# Design review of a nanobody against a plasmid stabilization protein

The target was a plasmid stabilization protein from the Patescibacteria group, or possibly one domain of it.

Target sequence: MKFSFEPELFRKIQEINKKNPKLSKKIQKQLRLFSIDPKYPSLKAHKLKGGLSERWSIYIEENMRMIYYLNVDEAVFFDIGTHDEVYRRK

The binder was a 118-residue nanobody, with this starting sequence: EVQLVESGGGLVQAGGSLRLSCAASGFIFSNDAMGWYRQAPGKQRVVVASILNKRSIYYPDSVKGRFTISRDNAKNTVYLQMNSLKPEDTAVYYCAKTLIPGLDPEHWGQGTQVTVSS

Structure prediction before any mutation:
């Protein structure tokens, strides 16, 4: 599965890589799995309800998710946060 | 086996331009991010440009507006156009394969020397 990032999330991922290398490695591991198969079980992918557009969540670690939408043939990641944070931003 | 072979390095005067190329093989090129890193003498290897696709391109502030990364998926090649070169751009430049632009490289090329004279 091809993927990309919205600019705000992309910048935040760069900051995470600098300040929290362990989380950065988990993001990279999960996105490698996503690139091979977005339905891979450890991703725990599921569709978020509500809003005007279709959105999906993947698991990064306990209490950390990444959120994407589909644009033609690529997934565009635009948010990362705890379950409560990403749920509130619906 | 992943192979990354850099070319196009050399000596150039300050204010000049240089174009680096990296020929890639041994993986599905279009699925991975590619990057250029540099290492000045006595310093750590740092990213100067990285690209996944048109939406995900990274430049540090030190080269933004001067360096342009691009890729040709049909030729399995990534390029670095370097303009307005300064003596502080003098370094060994490495091509790298990554998953996410600007993050941990998975494979490195051999490097190509760029020297910018004052």
């Amino acid at each position: 599965m091809k993927f990309s990032f919205e600019p705000e999330l992309f910048r935040k991922i760069q900051e995470i890589n600098k300040k929290n290398p362990k989380l950065s490695k988990k993001i990279q591991k999960q996105l490698r799995l996503f690139s091979i198969d977005p339905k891979y079980p450890s991703l725990k992918a599921h569709k978020l309800k509500g809003g005007l557009s279709e959105r999906w969540s993947i698991y990064i670690e306990e209490n950390m998710r990444m959120i994407y939408y589909l644009n033609v043939d690529e997934a565009v990641f635009f948010d990362i946060g705890t379950h409560d944070e990403v749920y509130r931003r619906k | 086996e992943v192979q990354l072979v850099e070319s196009g390095g050399g000596l150039v005067q300050a204010g000049g331009s240089l174009r680096l190329s990296c020929a890639a093989s041994g993986f599905i090129f279009s699925n991975d991010a590619m990057g250029w890193y540099r290492q000045a003498p006595g310093k750590q290897r740092v990213v100067v440009a990285s690209i996944l696709n048109k939406r995900s391109i990274y430049y540090p502030d030190s080269v933004k507006g001067r360096f342009t990364i691009s890729r040709d998926n049909a030729k399995n090649t990534v390029y670095l156009q370097m303009n307005s070169l300064k003596p502080e751009d003098t370094a060994v430049y490495y091509c790298a394969k990554t998953l996410i632009p600007g993050l941990d490289p998975e494979h490195w090329g051999q490097g190509t020397q760029v020297t910018v004279s004052s």

The site on the target combined a helical face, including F10, I13, Q14, N17, K25, I27, Q28, L31 and R32, with strand residues F3, S4, F5 and E74 and loop residue E6. The nanobody engaged it mainly through CDR3 and CDR2. Residues are numbered sequentially along each chain, without an antibody numbering scheme.

All structures and binding effects here were model predictions, and experiments might show something different. Each variant was compared with its parent, the best design up to that point.

## P105G

Binder P105, in CDR3, had no lasting contact with the target. Variant P105G behaved in the model as a weaker binder than the parent. Glycine made no steady contact either. Binder I100 gained packing against target I13 and binder K97 was no longer close to target R32, but binder D104 lost its hydrogen bond to target Q28. Proline's rigidity may have helped position the neighbouring aspartate.

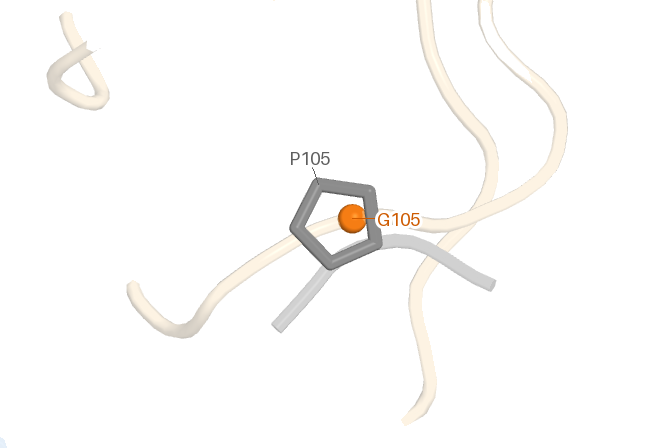
P105G, with the old side chain in gray and the new in orange; target residues, blue in these close-ups, were too distant to draw. Here and below, any dashes link polar atoms that lie close in one sampled model; the text counts only contacts that most of the models share.

## I28T

Binder I28, in CDR1, also lacked a steady partner on the target. The predicted affinity conferred by I28T roughly equalled that of the parent. Threonine likewise formed no stable contact, which probably explained the tolerance for a smaller, more polar side chain. The mutation was not carried forward.

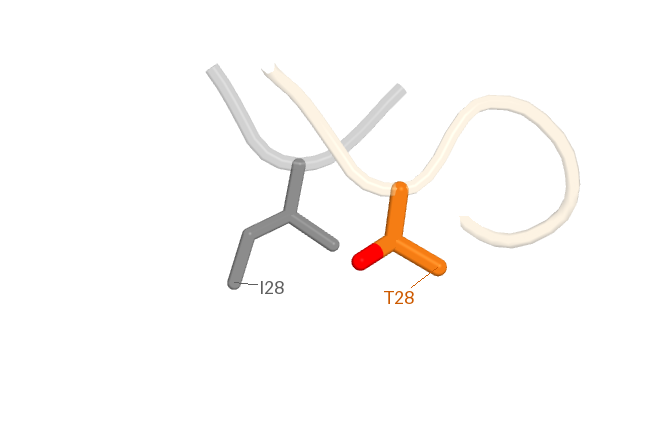
I28T, with no target residue near enough to be drawn.

## L99Y

Binder L99, in CDR3, lay against target F3, Q28, L31 and R32. For the L99Y variant, computed affinity declined sharply. The model found no reliable binding arrangement, so no new contacts could be assigned. Tyrosine's long, rigid ring may have been too large for the space between the target's helix and F3.

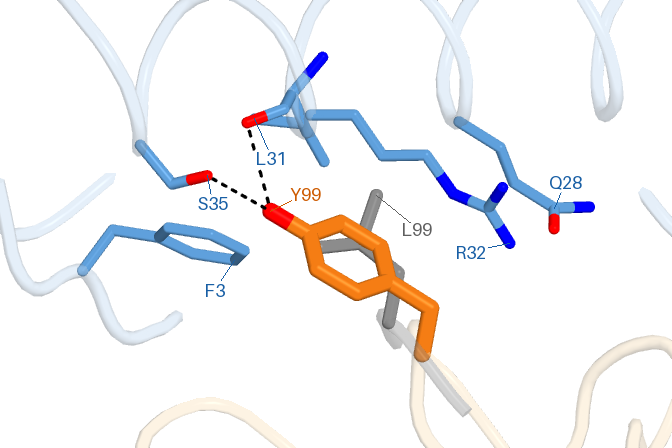
L99Y among target F3, Q28, L31, R32 and S35.

## K97Y

Binder K97, in CDR3, held its positive charge near that of target R32, and K97Y substituted a neutral aromatic side chain. The prediction flagged affinity as far below the parent's. No dependable complex emerged. Any relief from repulsion was apparently outweighed, perhaps because lysine helped support the base of the loop in a way that tyrosine could not.

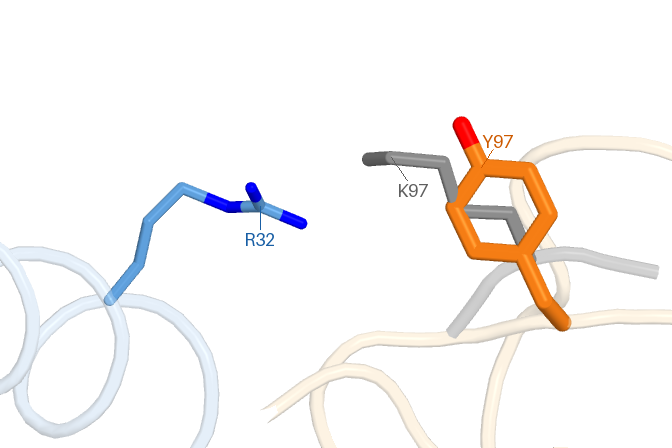
K97Y beside target R32.

## I100L

Binder I100, in CDR3, packed against target F5, Q28 and L31. Variant I100L, which only moved the side chain's branch point, was predicted to be a severely compromised binder. Its placement on the target became uncertain. Since the two residues share size and hydrophobicity, shape was the likely issue: branching next to the backbone may have fitted this surface or steadied the loop.

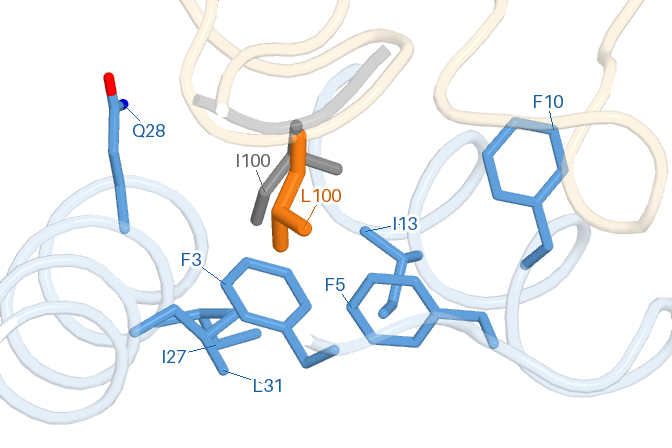
I100L with target F3, F5, F10, I13, I27, Q28 and L31.

## L103G

Binder L103, in CDR3, rested on target I13, N17 and Q28. The modelled affinity conferred by L103G trailed that of the parent. Glycine only grazed N17 and Q28, and binder D104 lost its hydrogen bond to Q28. Binder L52 and S56 gained packing on target F5 and F10, respectively, and the backbone of binder P101 bonded to target N17. These gains apparently did not make up for leucine's coverage of the helical face.

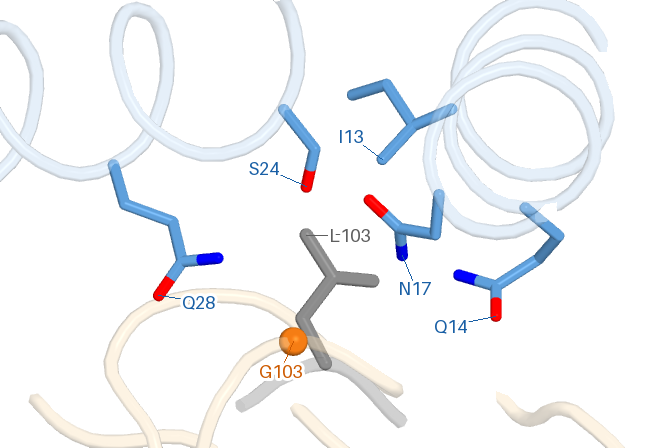
L103G facing target I13, Q14, N17, S24 and Q28.

## K97E

K97E reversed the charge of the binder lysine that sat near target R32. For this variant, predicted affinity fell steeply. The complex could not be modelled with confidence, so there was no evidence of a new salt bridge. Together with K97Y, this suggested that lysine had a role its target contacts did not reveal, possibly in balancing binder D32 and E106, two acidic residues already paired with target R32.

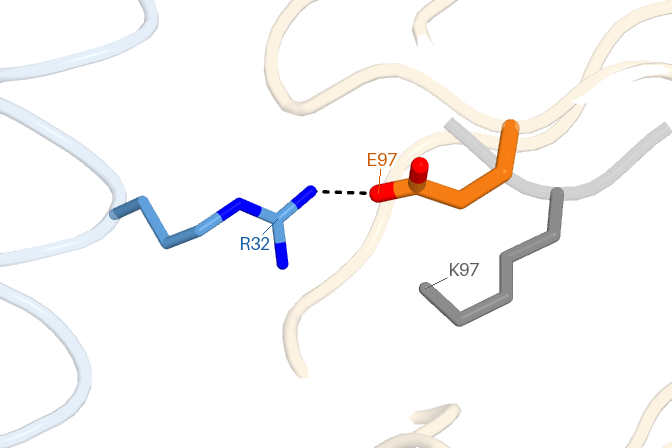
K97E beside target R32.

## L103T

L103T put a short, polar side chain in place of the binder leucine that touched target I13, N17 and Q28. Computed affinity was down relative to the parent. Threonine kept the packing on N17 and Q28 but did not reach I13, and the hydrogen bond from binder D104 to target Q28 disappeared again. Both mutations at this position pointed to a need for leucine's hydrophobic reach.

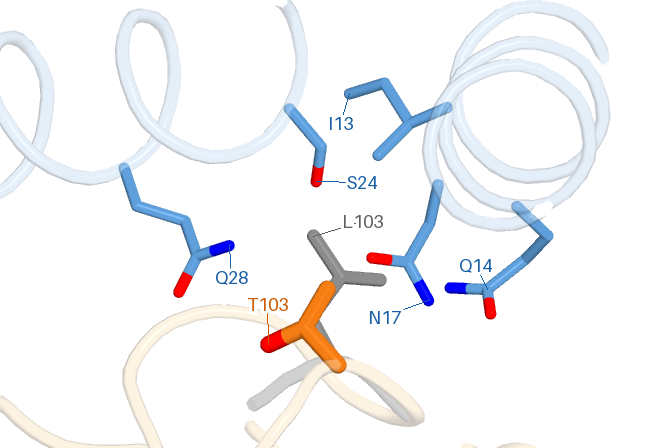
L103T facing target I13, Q14, N17, S24 and Q28.

## G102D

Binder G102, in CDR3, made only glancing contact with target Q14 and N17. Variant G102D behaved in the prediction as a much poorer binder than the parent. No well-defined bound structure resulted. Glycine allows close approach and backbone angles that other residues disfavor, and the loop may have relied on either property.

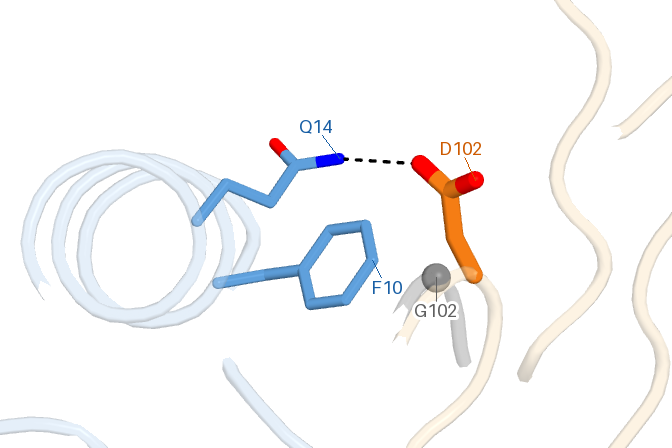
G102D near target F10 and Q14.

## L99W

L99W placed tryptophan where the binder's leucine met target F3, Q28, L31 and R32. The affinity expected from this mutation lagged far behind the parent's. As with tyrosine, the model could not settle on a binding mode. The failure of both aromatic residues strengthened the inference that space here was limited.

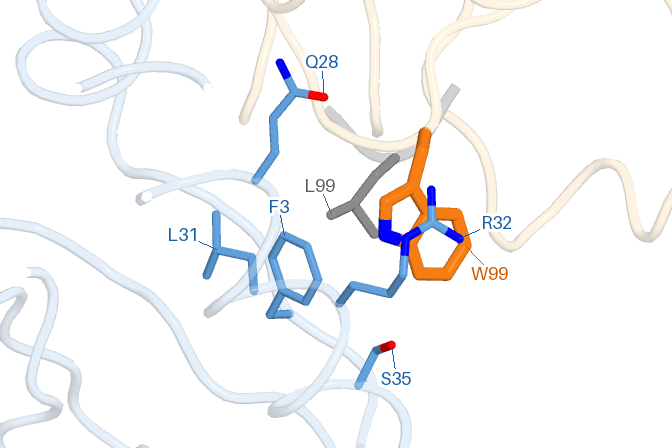
L99W among target F3, Q28, L31, R32 and S35.

## L99T

L99T gave the same position, facing target F3, Q28, L31 and R32, a smaller side chain with a hydroxyl group. For this variant, predicted affinity improved, and it became the parent.

Threonine gave up F3 but retained the other packing partners. Binder T98 and the backbone of binder I100 gained hydrogen bonds to target Q28, and I100 also reached target I27. Binder D32 lost its salt bridge to target R32, and binder D104 lost a hydrogen bond to Q28. The smaller residue probably let its neighbours settle more closely against the helix.

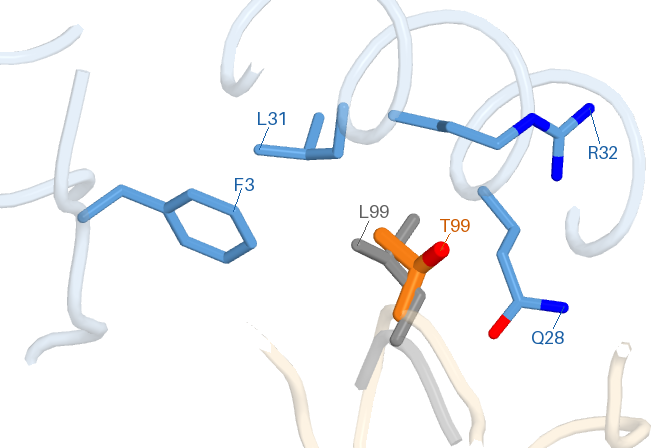
L99T among target F3, Q28, L31 and R32.

## R55G

In the L99T parent, binder R55 of CDR2 formed a hydrogen bond with target S4 and a salt bridge with target E74. With R55G, the model registered a large drop in affinity. It produced no trustworthy complex. Glycine could supply neither side-chain interaction, so the mutation probably removed an anchor on the target's strands, and may also have loosened CDR2.

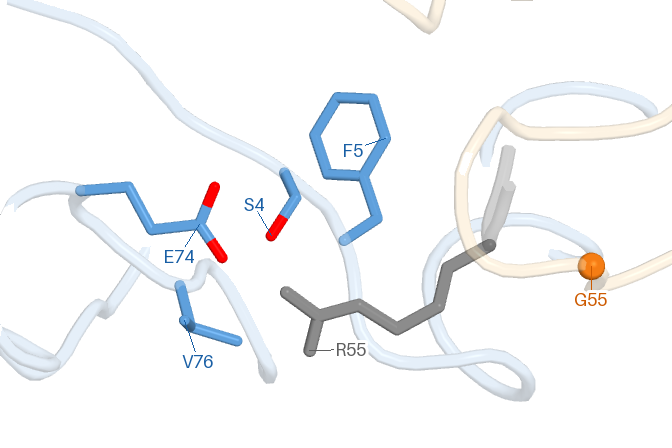
R55G with target S4, F5, E74 and V76.

## I57T

Binder I57, in CDR2, only brushed target F10. Variant I57T was modelled as a heavily impaired binder relative to the parent. Its position on the target was unresolved. So faint a contact did not explain a loss of this size, although isoleucine may have supported CDR2 through packing within the nanobody.

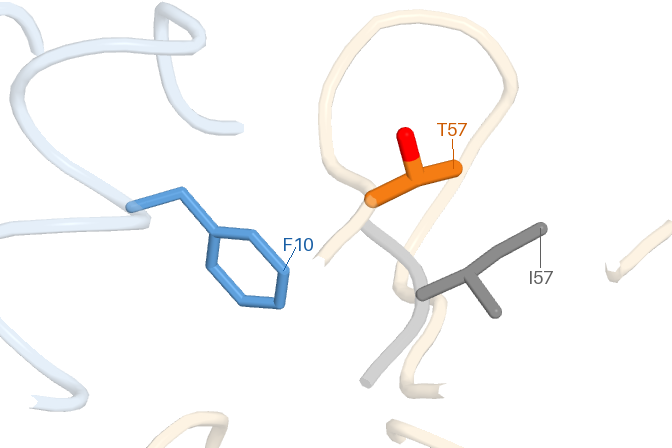
I57T near target F10.

## L52Y

Binder L52, in CDR2, sat against target F3 and F5. The computed affinity conferred by L52Y fell far short of the parent's. No convincing binding geometry was found. Aromatic rings often pack well together, but the two phenylalanines may have left too little room for tyrosine, or no partner for its hydroxyl.

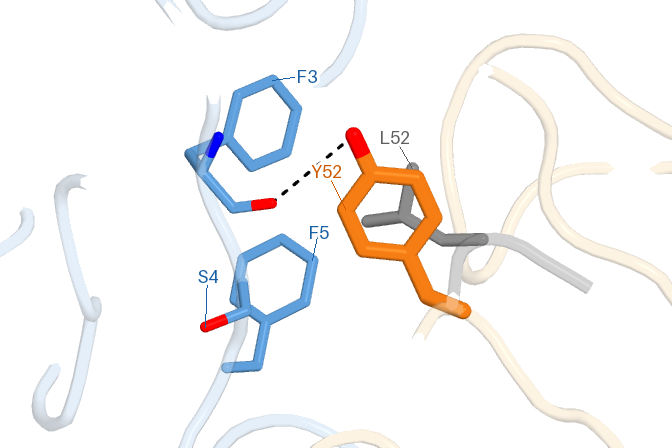
L52Y against target F3, S4 and F5.

## G102L

G102L added a hydrophobic side chain to the binder glycine that skimmed target Q14 and N17. For this variant, modelled affinity declined greatly. The nanobody could not be placed reliably. Aspartate and leucine differ widely in chemistry, so their shared failure suggested a constraint of space or backbone geometry.

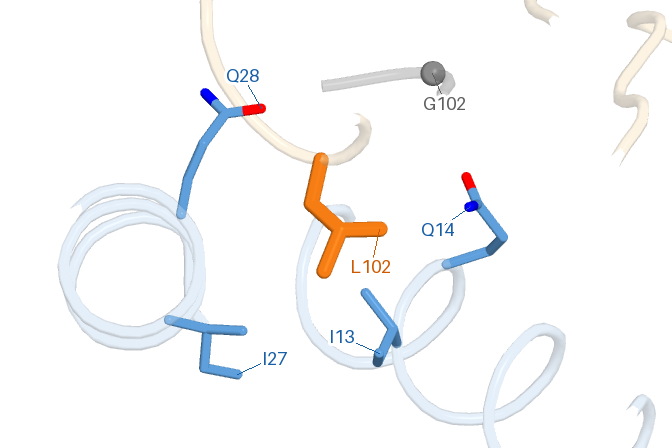
G102L laid onto the parent's pose, with target I13, Q14, I27 and Q28.

## D104R

Binder D104, in CDR3, bonded through its backbone to target Q28 in this parent, and had paired with target K25 in the starting design. D104R sent predicted affinity sharply down. The resulting complex was too uncertain to interpret. A backbone bond could in principle survive the mutation, so the likelier problem was a long, positive side chain near target K25.

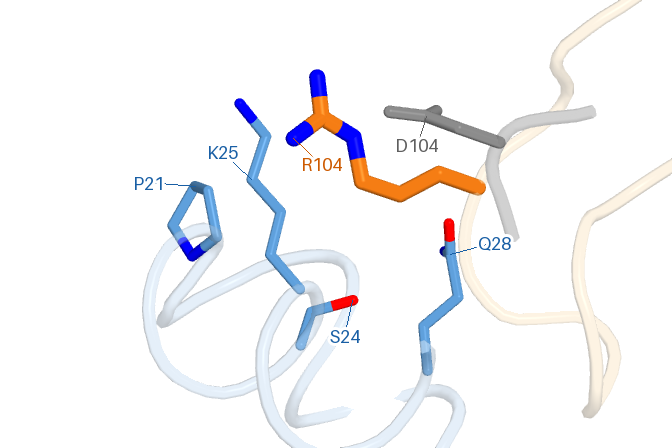
D104R with target P21, S24, K25 and Q28.

## S56G

Binder S56, in CDR2, leaned on target F10. Variant S56G behaved computationally as a far weaker binder than the parent. No clear bound arrangement remained. Losing the small packing contact may have mattered, as may the added flexibility next to binder R55, but the variant did not separate these effects.

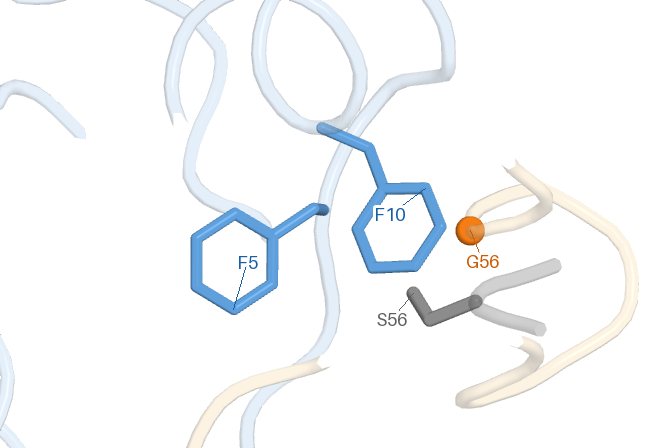
S56G near target F5 and F10.

## T98L

Binder T98, in CDR3, made a hydrogen bond to target Q28. The predicted affinity conferred by T98L exceeded that of the parent, and the mutation was carried forward with L99T.

The backbone of L98 bonded to target R32, and binder D32 regained its salt bridge to that arginine. Binder R55 packed against target S4 and switched its salt bridge from target E74 to E6. Target Q28 lost its packing with binder T99 and its bond to the backbone of binder I100. Because leucine's side chain gained no target contact, the benefit was probably indirect, through a shift in how the loops sat.

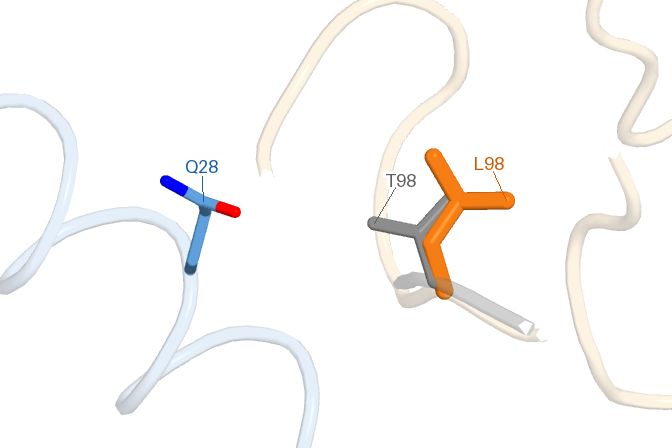
T98L beside target Q28.

## D104E

In the parent carrying T98L and L99T, binder D104 formed a salt bridge with target K25, packed on target Q28, and bonded to Q28 through both backbone and side chain. D104E kept the charge and added one methylene group. The prediction marked affinity as down, and the parent was retained. Glutamate scarcely reached Q28 and did not pair with K25, while binder R55 lost its packing on target S4. These interactions seemed to depend on aspartate's shorter length as well as its charge.

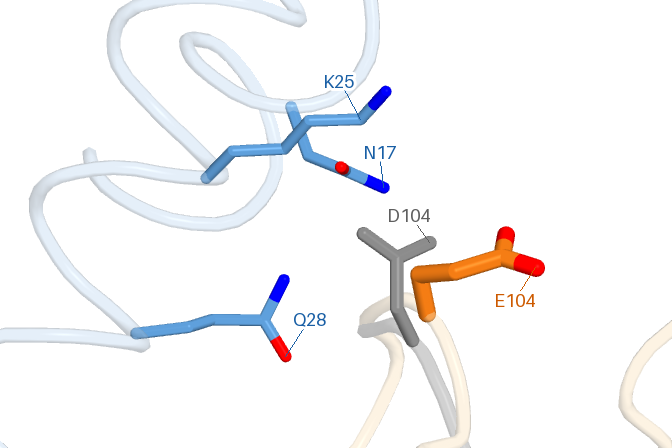
D104E with target N17, K25 and Q28.

## The final design: T98L and L99T

The best design carried T98L and L99T and was predicted to bind far better than the starting nanobody, with a confidently modelled interface. T98L was assessed only in the presence of L99T, so its effect alone remained unknown.

Final sequence: EVQLVESGGGLVQAGGSLRLSCAASGFIFSNDAMGWYRQAPGKQRVVVASILNKRSIYYPDSVKGRFTISRDNAKNTVYLQMNSLKPEDTAVYYCAKLTIPGLDPEHWGQGTQVTVSS

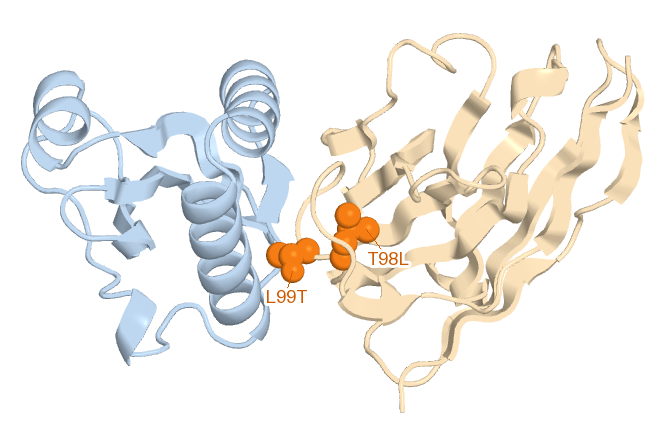
The whole final complex, with the target in pale blue, the binder in pale orange, and the T98L and L99T side chains as orange spheres.

## What the predictions favored

On the helical face, the predictions favored a closely fitted CDR3. Binder I100 covered target F5, I27, Q28 and L31, and even leucine could not replace it. Binder L103 supplied the hydrophobic reach to target I13, and binder D104 a short acidic side chain for target K25 and Q28. Small, polar threonine did best at binder position 99, where in the final complex it packed on target L31 and R32 and hydrogen-bonded to R32. That arginine was also held by the backbone of binder L98 and by salt bridges from binder D32 and E106.

Along the target's strands, the predictions favored an aliphatic binder L52 against target F3 and a long, positive binder R55 reaching target E6 or E74. Binder N53 bonded to the backbone of target F3, and binder Y58 and P101 engaged target F10 and Q14. Like D32 and E106, these last three binder residues were never varied, so their preferences remained open.

The predictions disfavored aromatic bulk at binder positions 52 and 99, shorter side chains at 55, 56 and 103, longer ones at 104, and an added side chain at 102. They also favored keeping binder I57, K97 and P105, whose target contacts looked faint, repulsive or absent but which may have maintained loop shape. Both predicted gains came from adjacent CDR3 mutations that rearranged the contacts of other residues, so a mutation against this target was best judged across the whole interface.